Q: What chemical problem does this site on RimM, a ribosome maturation factor from Gammaproteobacteria, pose for a nanobody?

A: It mixes aromatic and aliphatic side chains with charged groups and strand backbone. A binder has to cover the greasy parts without depriving the polar ones of partners.

Q: Here are the sequences, each numbered sequentially, without an antibody scheme.

Target: MNIQDVFQQLETASDFELFRLKCAIDKVLEDPDRSNNLKAKLSLGMKVEYFCPDRNKAILCEVLKVNRTQVNIREIETGKGWNMPFYFLNLDHIETSLQSNMKVGMSKAEIALGDTLGFIRSRDNQECIGTVMKLNPKRVVIHLKDGLWNVPYSQVFPILDSHAVDTQTTGILIEQ

Starting nanobody: EVQLVESGGGLVQAGGSLRLSCVASGIISTSKNQAWYRQPPGNERDWVATIWRAMTSQADSVKGRFTVSRDNAKNTLYLQMNSLEPEDTATYYCWDKDHQIWGQGTLVTVSS

Computed backbone of the complex, before any changes:
């Protein structure tokens, strides 16, 4: 599984979709058979990386002890010891750096009449691309093929390749 | 408002066991980074154990004897203390790093 591609798809998911997937992932990680299969790959003195979610990085460590459901490790750089579930260890050498490709939101000063902007329409998650027609104090009016949309500045993003804008969905004039 | 309340302290003979609890009130979501500290009489407060998400760590002086755990459904942090020694005598505090708060402490006395 390419986790970078999955992560980029998740950036457009609804909050409920994210919650449902989190629940399912937690269930899969609780499976004792998966835990036992990971445990079988560990050995004392093994050097491996673990992923620290709060530091958002992979950290090189040494396996000191393998317990029934957890592994005891020591961080190589700091000497700090931790006990953790086996799935924190990057045994398959997965690239752990995940890059967000969503840059969402512009200021009014960044936008001119006639600019090409995109937004993700929240009710159907469709990418909409159109031409700026008017700049209101809190919203920008964007002309799509099927009408005008009044979109908050926080929800628009620039389109750097305007020659490829013919992917818009059908729209009716709606304030958002 | 978030408050931490420790319980389970008391008098125990050397070689005995105690289980300390720290209940967080006013927290809707599960705290992720919590610890136990202890302050022996006349001494500074010392780190005992940390739970950070699913990761745990213990001080060398208690390794193999003390186990930190968390019940997320009860929003409760535990410290299981086995093979207690007189030098384990201290006031034990829970610390919630996410909320930057201490509990009031619970006294553990280990007699010979």
């Amino acid at each position: 599984m390419n986790i970078q591609d999955v992560f980029q798809q998740l950036e457009t998911a609804s909050d409920f979709e994210l919650f449902r997937l989190k629940c399912a992932i937690d269930k899969v990680l609780e499976d004792p058979d998966r835990s036992n299969n990971l445990k079988a790959k560990l050995s004392l003195g093994m050097k491996v990386e673990y992923f620290c979610p709060d530091r958002n990085k992979a950290i090189l460590c040494e396996v000191l002890k393998v317990n029934r459901t957890q592994v005891n490790i020591r961080e190589i750089e700091t000497g700090k010891g931790w006990n953790m579930p086996f799935y924190f260890l990057n045994l398959d050498h997965i690239e752990t750096s995940l890059q967000s490709n969503m840059k969402v939101g512009m200021s009014k000063a960044e936008i001119a009449l006639g600019d090409t902007l995109g937004f993700i329409r929240s009710r159907d998650n469709q990418e909409c691309i159109g031409t700026v027609m008017k700049l209101n104090p809190k919203r920008v009016v964007i002309h799509l093929k099927d009408g005008l949309w009044n979109v908050p500045y926080s929800q628009v993003f620039p389109i750097l390749d305007s020659h490829a804008v013919d992917t818009q969905t059908t729209g009716i004039l709606i304030e958002q | 408002e978030v408050q931490l309340v420790e319980s389970g302290g008391g008098l125990v003979q050397a070689g005995g066991s105690l289980r300390l609890s720290c209940v967080a009130s006013g927290i809707i979501s599960t705290s992720k980074n919590q610890a136990w500290y202890r302050q022996p009489p006349g001494n500074e407060r010392d780190w005992v154990a940390t739970i950070w998400r699913a990761m745990t760590s213990q001080a060398d002086s208690v390794k193999g004897r003390f186990t930190v755990s968390r019940d997320n459904a009860k929003n409760t942090l535990y410290l299981q203390m086995n093979s207690l020694e007189p030098e384990d005598t201290a006031t034990y505090y829970c610390w919630d790093k996410d909320h930057q708060i201490w509990g009031q402490g619970t006294l553990v006395t280990v007699s010979s």

How do they meet?

A: Every structure and outcome here is computed, with none measured in a laboratory. The binder uses CDR2, where W52 and R53 meet the target's C52–D54 loop and A54 touches its P85 and F88. Binder residues M55 through Q58 follow the target's K80–M84 strand.

Q: What does S57L do to the binder?

A: It comes out behind in the prediction. Serine hydrogen-bonds to the target's K80 and G81 backbone while resting against W82. Leucine has no hydroxyl, which may matter, but the variant cannot be placed reliably.

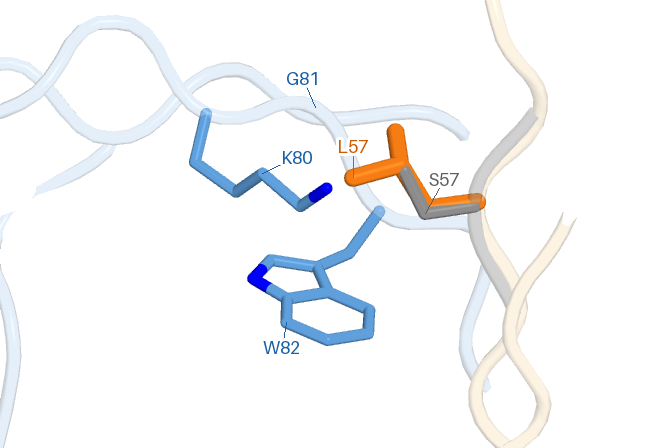
S57L is overlaid on the earlier pose near K80, G81 and W82, with the old side chain gray, the new orange and target residues blue. Only one of the repeated predictions is pictured each time, with dashes for its possible hydrogen bonds; the discussion ignores those that don't recur across predictions.

Q: And S57D?

A: Predicted affinity holds about level, so serine stays. Aspartate forms a salt bridge with the target's K80 and still touches W82. The bond to G81 goes, as do hydrogen bonds from binder T56 and Q58 to target N83, although T56 gains a backbone bond there. Gains and losses plausibly cancel.

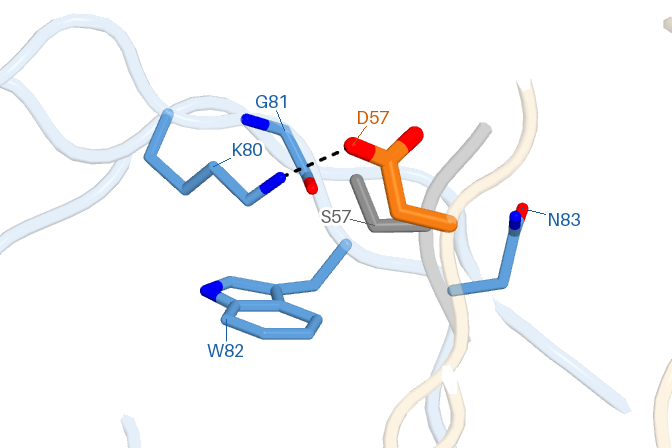
S57D is shown with target K80, G81, W82 and N83.

Q: What about K32D+R53Y+A54G+Q100D?

A: The combination is expected to reduce affinity. It removes binder R53's salt bridge to target D54 and the methyl that meets P85 and F88, while binder K32 and Q100 have no lasting contacts to lose. With no dependable pose, no single substitution can be blamed.

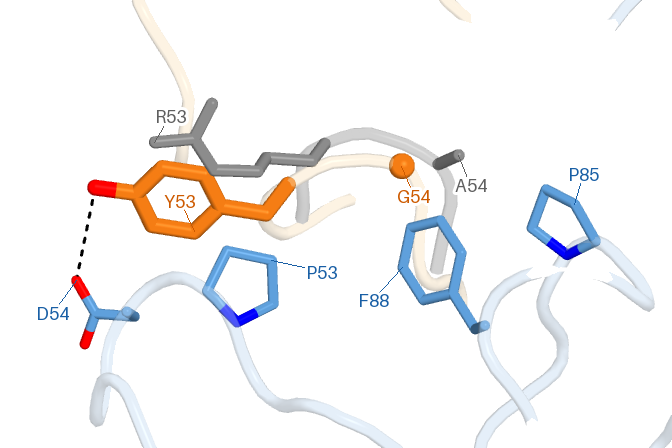
A54G and R53Y appear with target P53, D54, P85 and F88.

Q: How does W52A+R53Q+M55V+T56L fare?

A: It comes out far behind in the prediction, with no trustworthy pose. It shrinks both large side chains covering the target's W82 and removes polar groups that bond to its D54 and N83. Any of these losses could contribute.

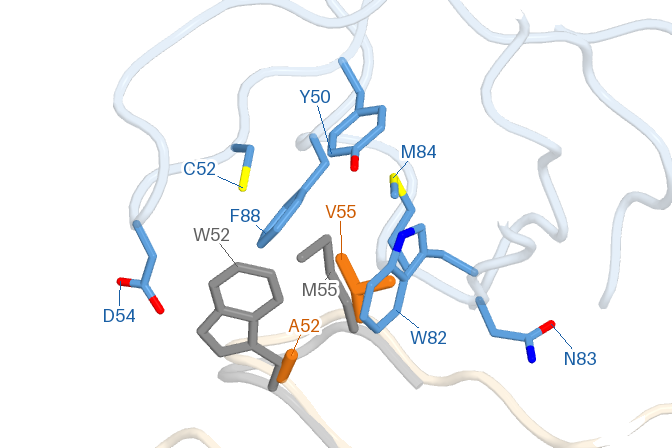
M55V and W52A are overlaid on the earlier pose near target Y50, C52, D54, W82, N83, M84 and F88.

Q: What happens with S57E?

A: Predicted affinity falls. Serine's bonds to target K80 and G81 have no visible replacement, since the pose is uncertain. Aspartate is tolerated with the same charge, so glutamate's extra length may fit poorly.

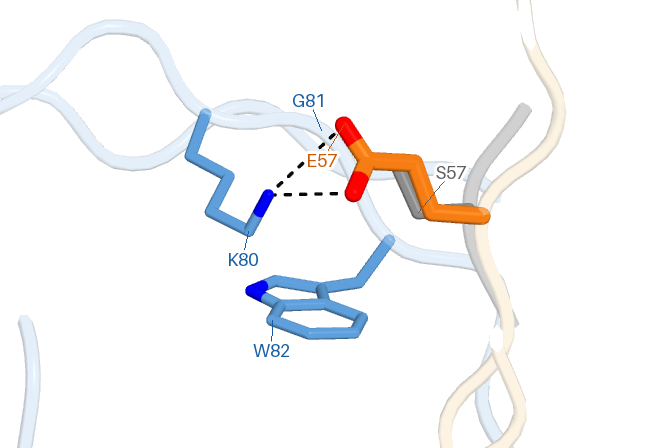
S57E is drawn beside target K80, G81 and W82.

Q: And M55N?

A: It is predicted to be very harmful. Methionine nestles among the target's Y50, W82, M84 and F88. The variant has no reliable pose, but a short, polar amide probably cannot fill that hydrophobic patch or repay the cost of shedding water.

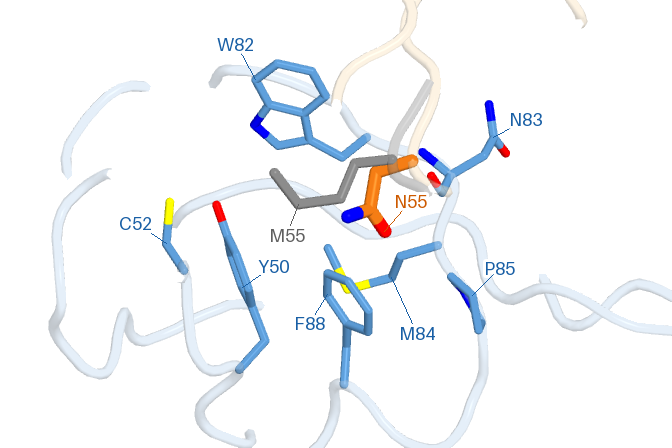
M55N is overlaid on the earlier pose among target Y50, C52, W82, N83, M84, P85 and F88.

Q: What does S57R bring?

A: It is predicted to be harmless but no help, and serine remains. The pose shifts, and arginine lies against target K80, G81 and W82, perhaps replacing serine's hydrogen bonds with packing. Neither charge nor length alone explains this position's preferences.

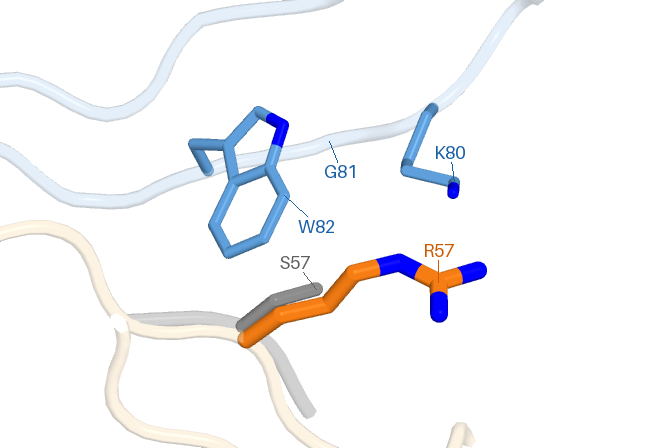
S57R appears with target K80, G81 and W82.

Q: What about T50S+A54I+T56I+S57T?

A: Predicted affinity falls steeply. Binder T50 only grazes target W82, but the other substitutions put branched side chains where the binder meets P85, F88 and the strand, and T56 loses its hydroxyl beside target N83. Crowding is possible, though no firm pose confirms it.

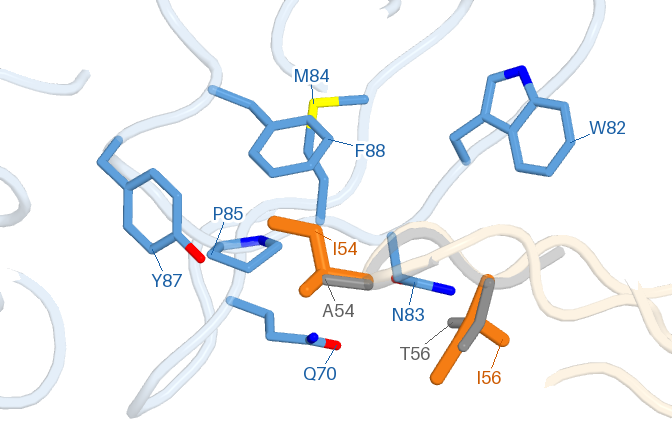
A54I and T56I are overlaid on the earlier pose near target Q70, W82, N83, M84, P85, Y87 and F88.

Q: How does N33Y do?

A: It comes out ahead in the prediction, replacing the starting sequence as the best design so far. Neither side chain at this CDR1 position touches the target consistently, so the contacts do not explain the gain.

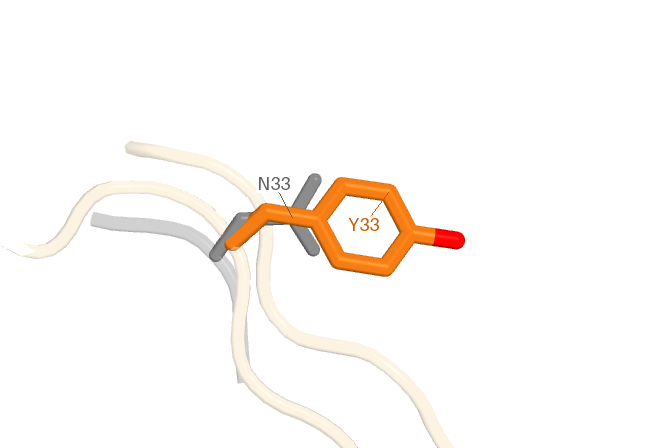
N33Y is shown with no target residue close enough to draw.

Q: And A54L on that background?

A: It is expected to enhance affinity and is carried forward. Leucine meets the same target residues as alanine, P85 and F88, in a shifted pose. Its larger hydrocarbon side chain probably covers their rings more fully.

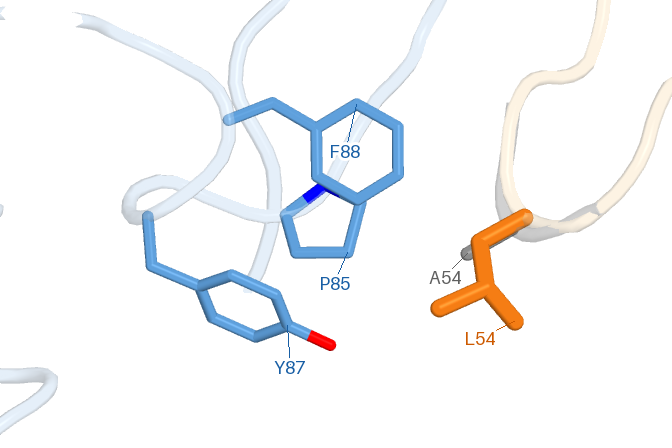
A54L is drawn with target P85, Y87 and F88.

Q: What about L54I?

A: Predicted affinity falls, so leucine stays. Isoleucine still touches target P85 and F88, but binder S57 loses its bond to target K80, while binder T56 gains a backbone bond to target N83. Branching nearer the backbone may seat the loop less well.

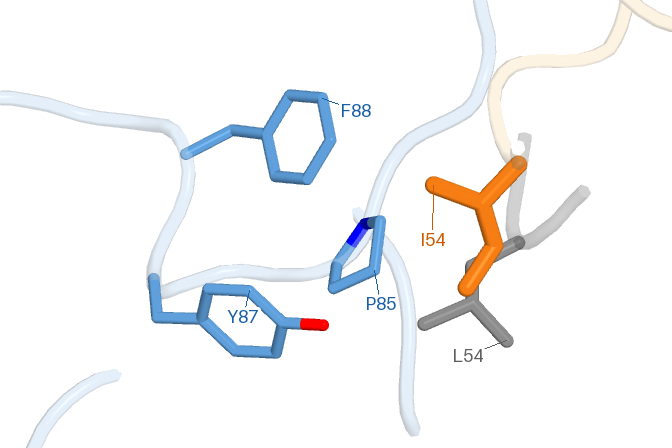
L54I appears beside target P85, Y87 and F88.

Q: What does S57G do?

A: It is predicted to be harmful. Glycine loses the bonds to target K80 and G81 and only brushes G81 and W82. Hydrogen bonds from binder T56 and Q58 to target N83 also disappear, suggesting a looser hold on the strand.

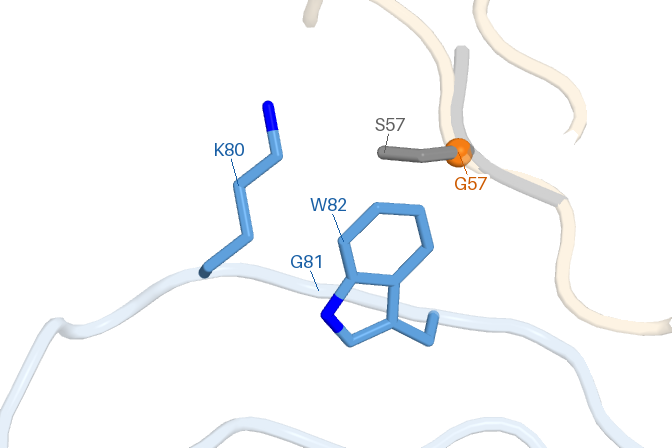
S57G is shown with target K80, G81 and W82.

Q: How does R53L+L54Y+T56Y+S57A fare?

A: It comes out far behind the best design so far in the prediction. Binder L53 keeps contact with target P53 but loses the D54 salt bridge, and binder A57 touches W82 without serine's hydrogen bonds. Binder Y54 still meets P85 and F88, while Y56 keeps backbone pairing with N83 and adds a bond to target Q70. The additions apparently do not compensate, though no cause is isolated.

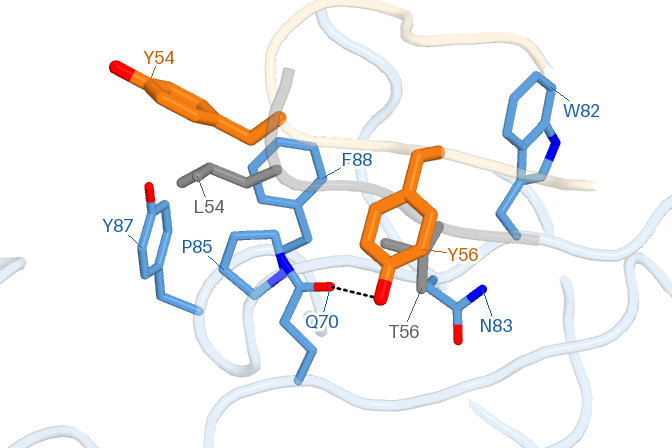
L54Y and T56Y appear with target Q70, W82, N83, P85, Y87 and F88.

Q: And I28T+W52L+L54G+Q58Y?

A: This variant is expected to reduce affinity. Binder L52 touches target D54 and W82 but gives up tryptophan's hydrogen bond to D54 and its contacts with C52 and R55. Binder G54 loses the packing against P85 and F88, Y58 merely skims target N83 where glutamine bonded, and position 28 makes no steady contact. Salt bridges from binder K32 and R53 to target D54 vanish too.

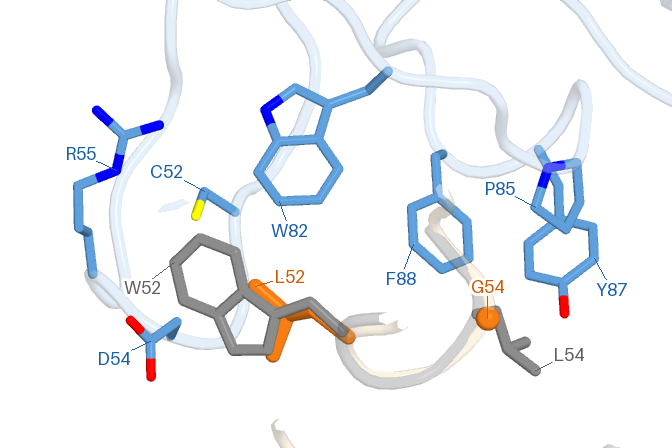
W52L and L54G are drawn with target C52, D54, R55, W82, P85, Y87 and F88.

Q: What about I28D+W52L+R53Y+Q58Y?

A: Predicted affinity rises, and all four are kept. Binder L52 and Y58 behave as in the previous variant, and D28 has no steady partner. Binder Y53 rests on target P53. Target D54 loses its salt bridges to binder R53 and K32, but gains one to K97 in CDR3, plus contact with binder Y33. Keeping binder L54 and re-pairing that charge may explain the contrast with the previous variant, but no substitution earns individual credit.

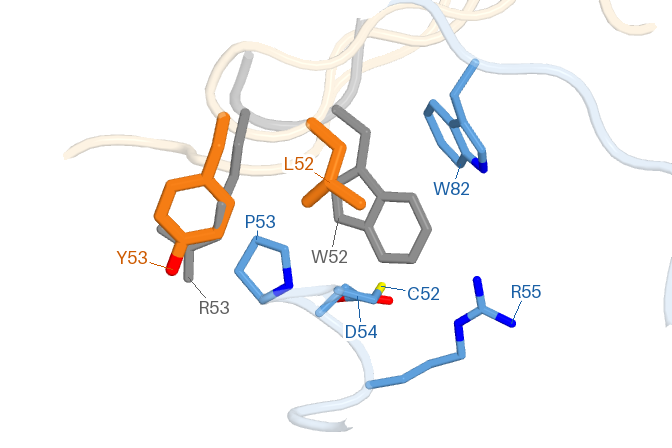
W52L and R53Y are shown with target C52, P53, D54, R55 and W82.

Q: Which design is best overall?

A: The one carrying I28D+N33Y+W52L+R53Y+A54L+Q58Y. It comes out far ahead of the start in the prediction, with moderate confidence in its interface.

Its sequence: EVQLVESGGGLVQAGGSLRLSCVASGIDSTSKYQAWYRQPPGNERDWVATILYLMTSYADSVKGRFTVSRDNAKNTLYLQMNSLEPEDTATYYCWDKDHQIWGQGTLVTVSS

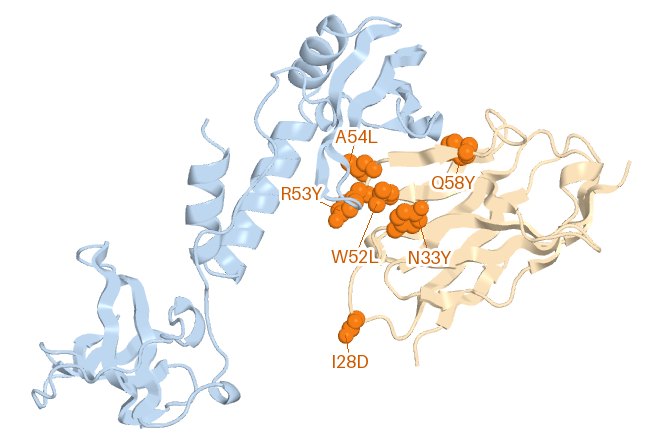
The final complex has the target pale blue, the binder pale orange and side chains differing from the start as orange spheres.

Q: What does this target want from a binder?

A: The predictions favor a hydrophobic center in CDR2: methionine at binder position 55 among target Y50, W82, M84 and F88, and leucine at 54 against P85 and F88. Beside it, they favor binder T56 pairing its backbone with target N83, and serine at 57 bonding to target G81, with aspartate or arginine tolerated.

At the target's loop, they favor binder Y33 and a positive partner for target D54, finally binder K97. Binder L52 against W82 and Y53 against P53 are supported only in combination. They disfavor asparagine at binder 55, isoleucine in place of leucine at 54, and leucine, glutamate or glycine at 57.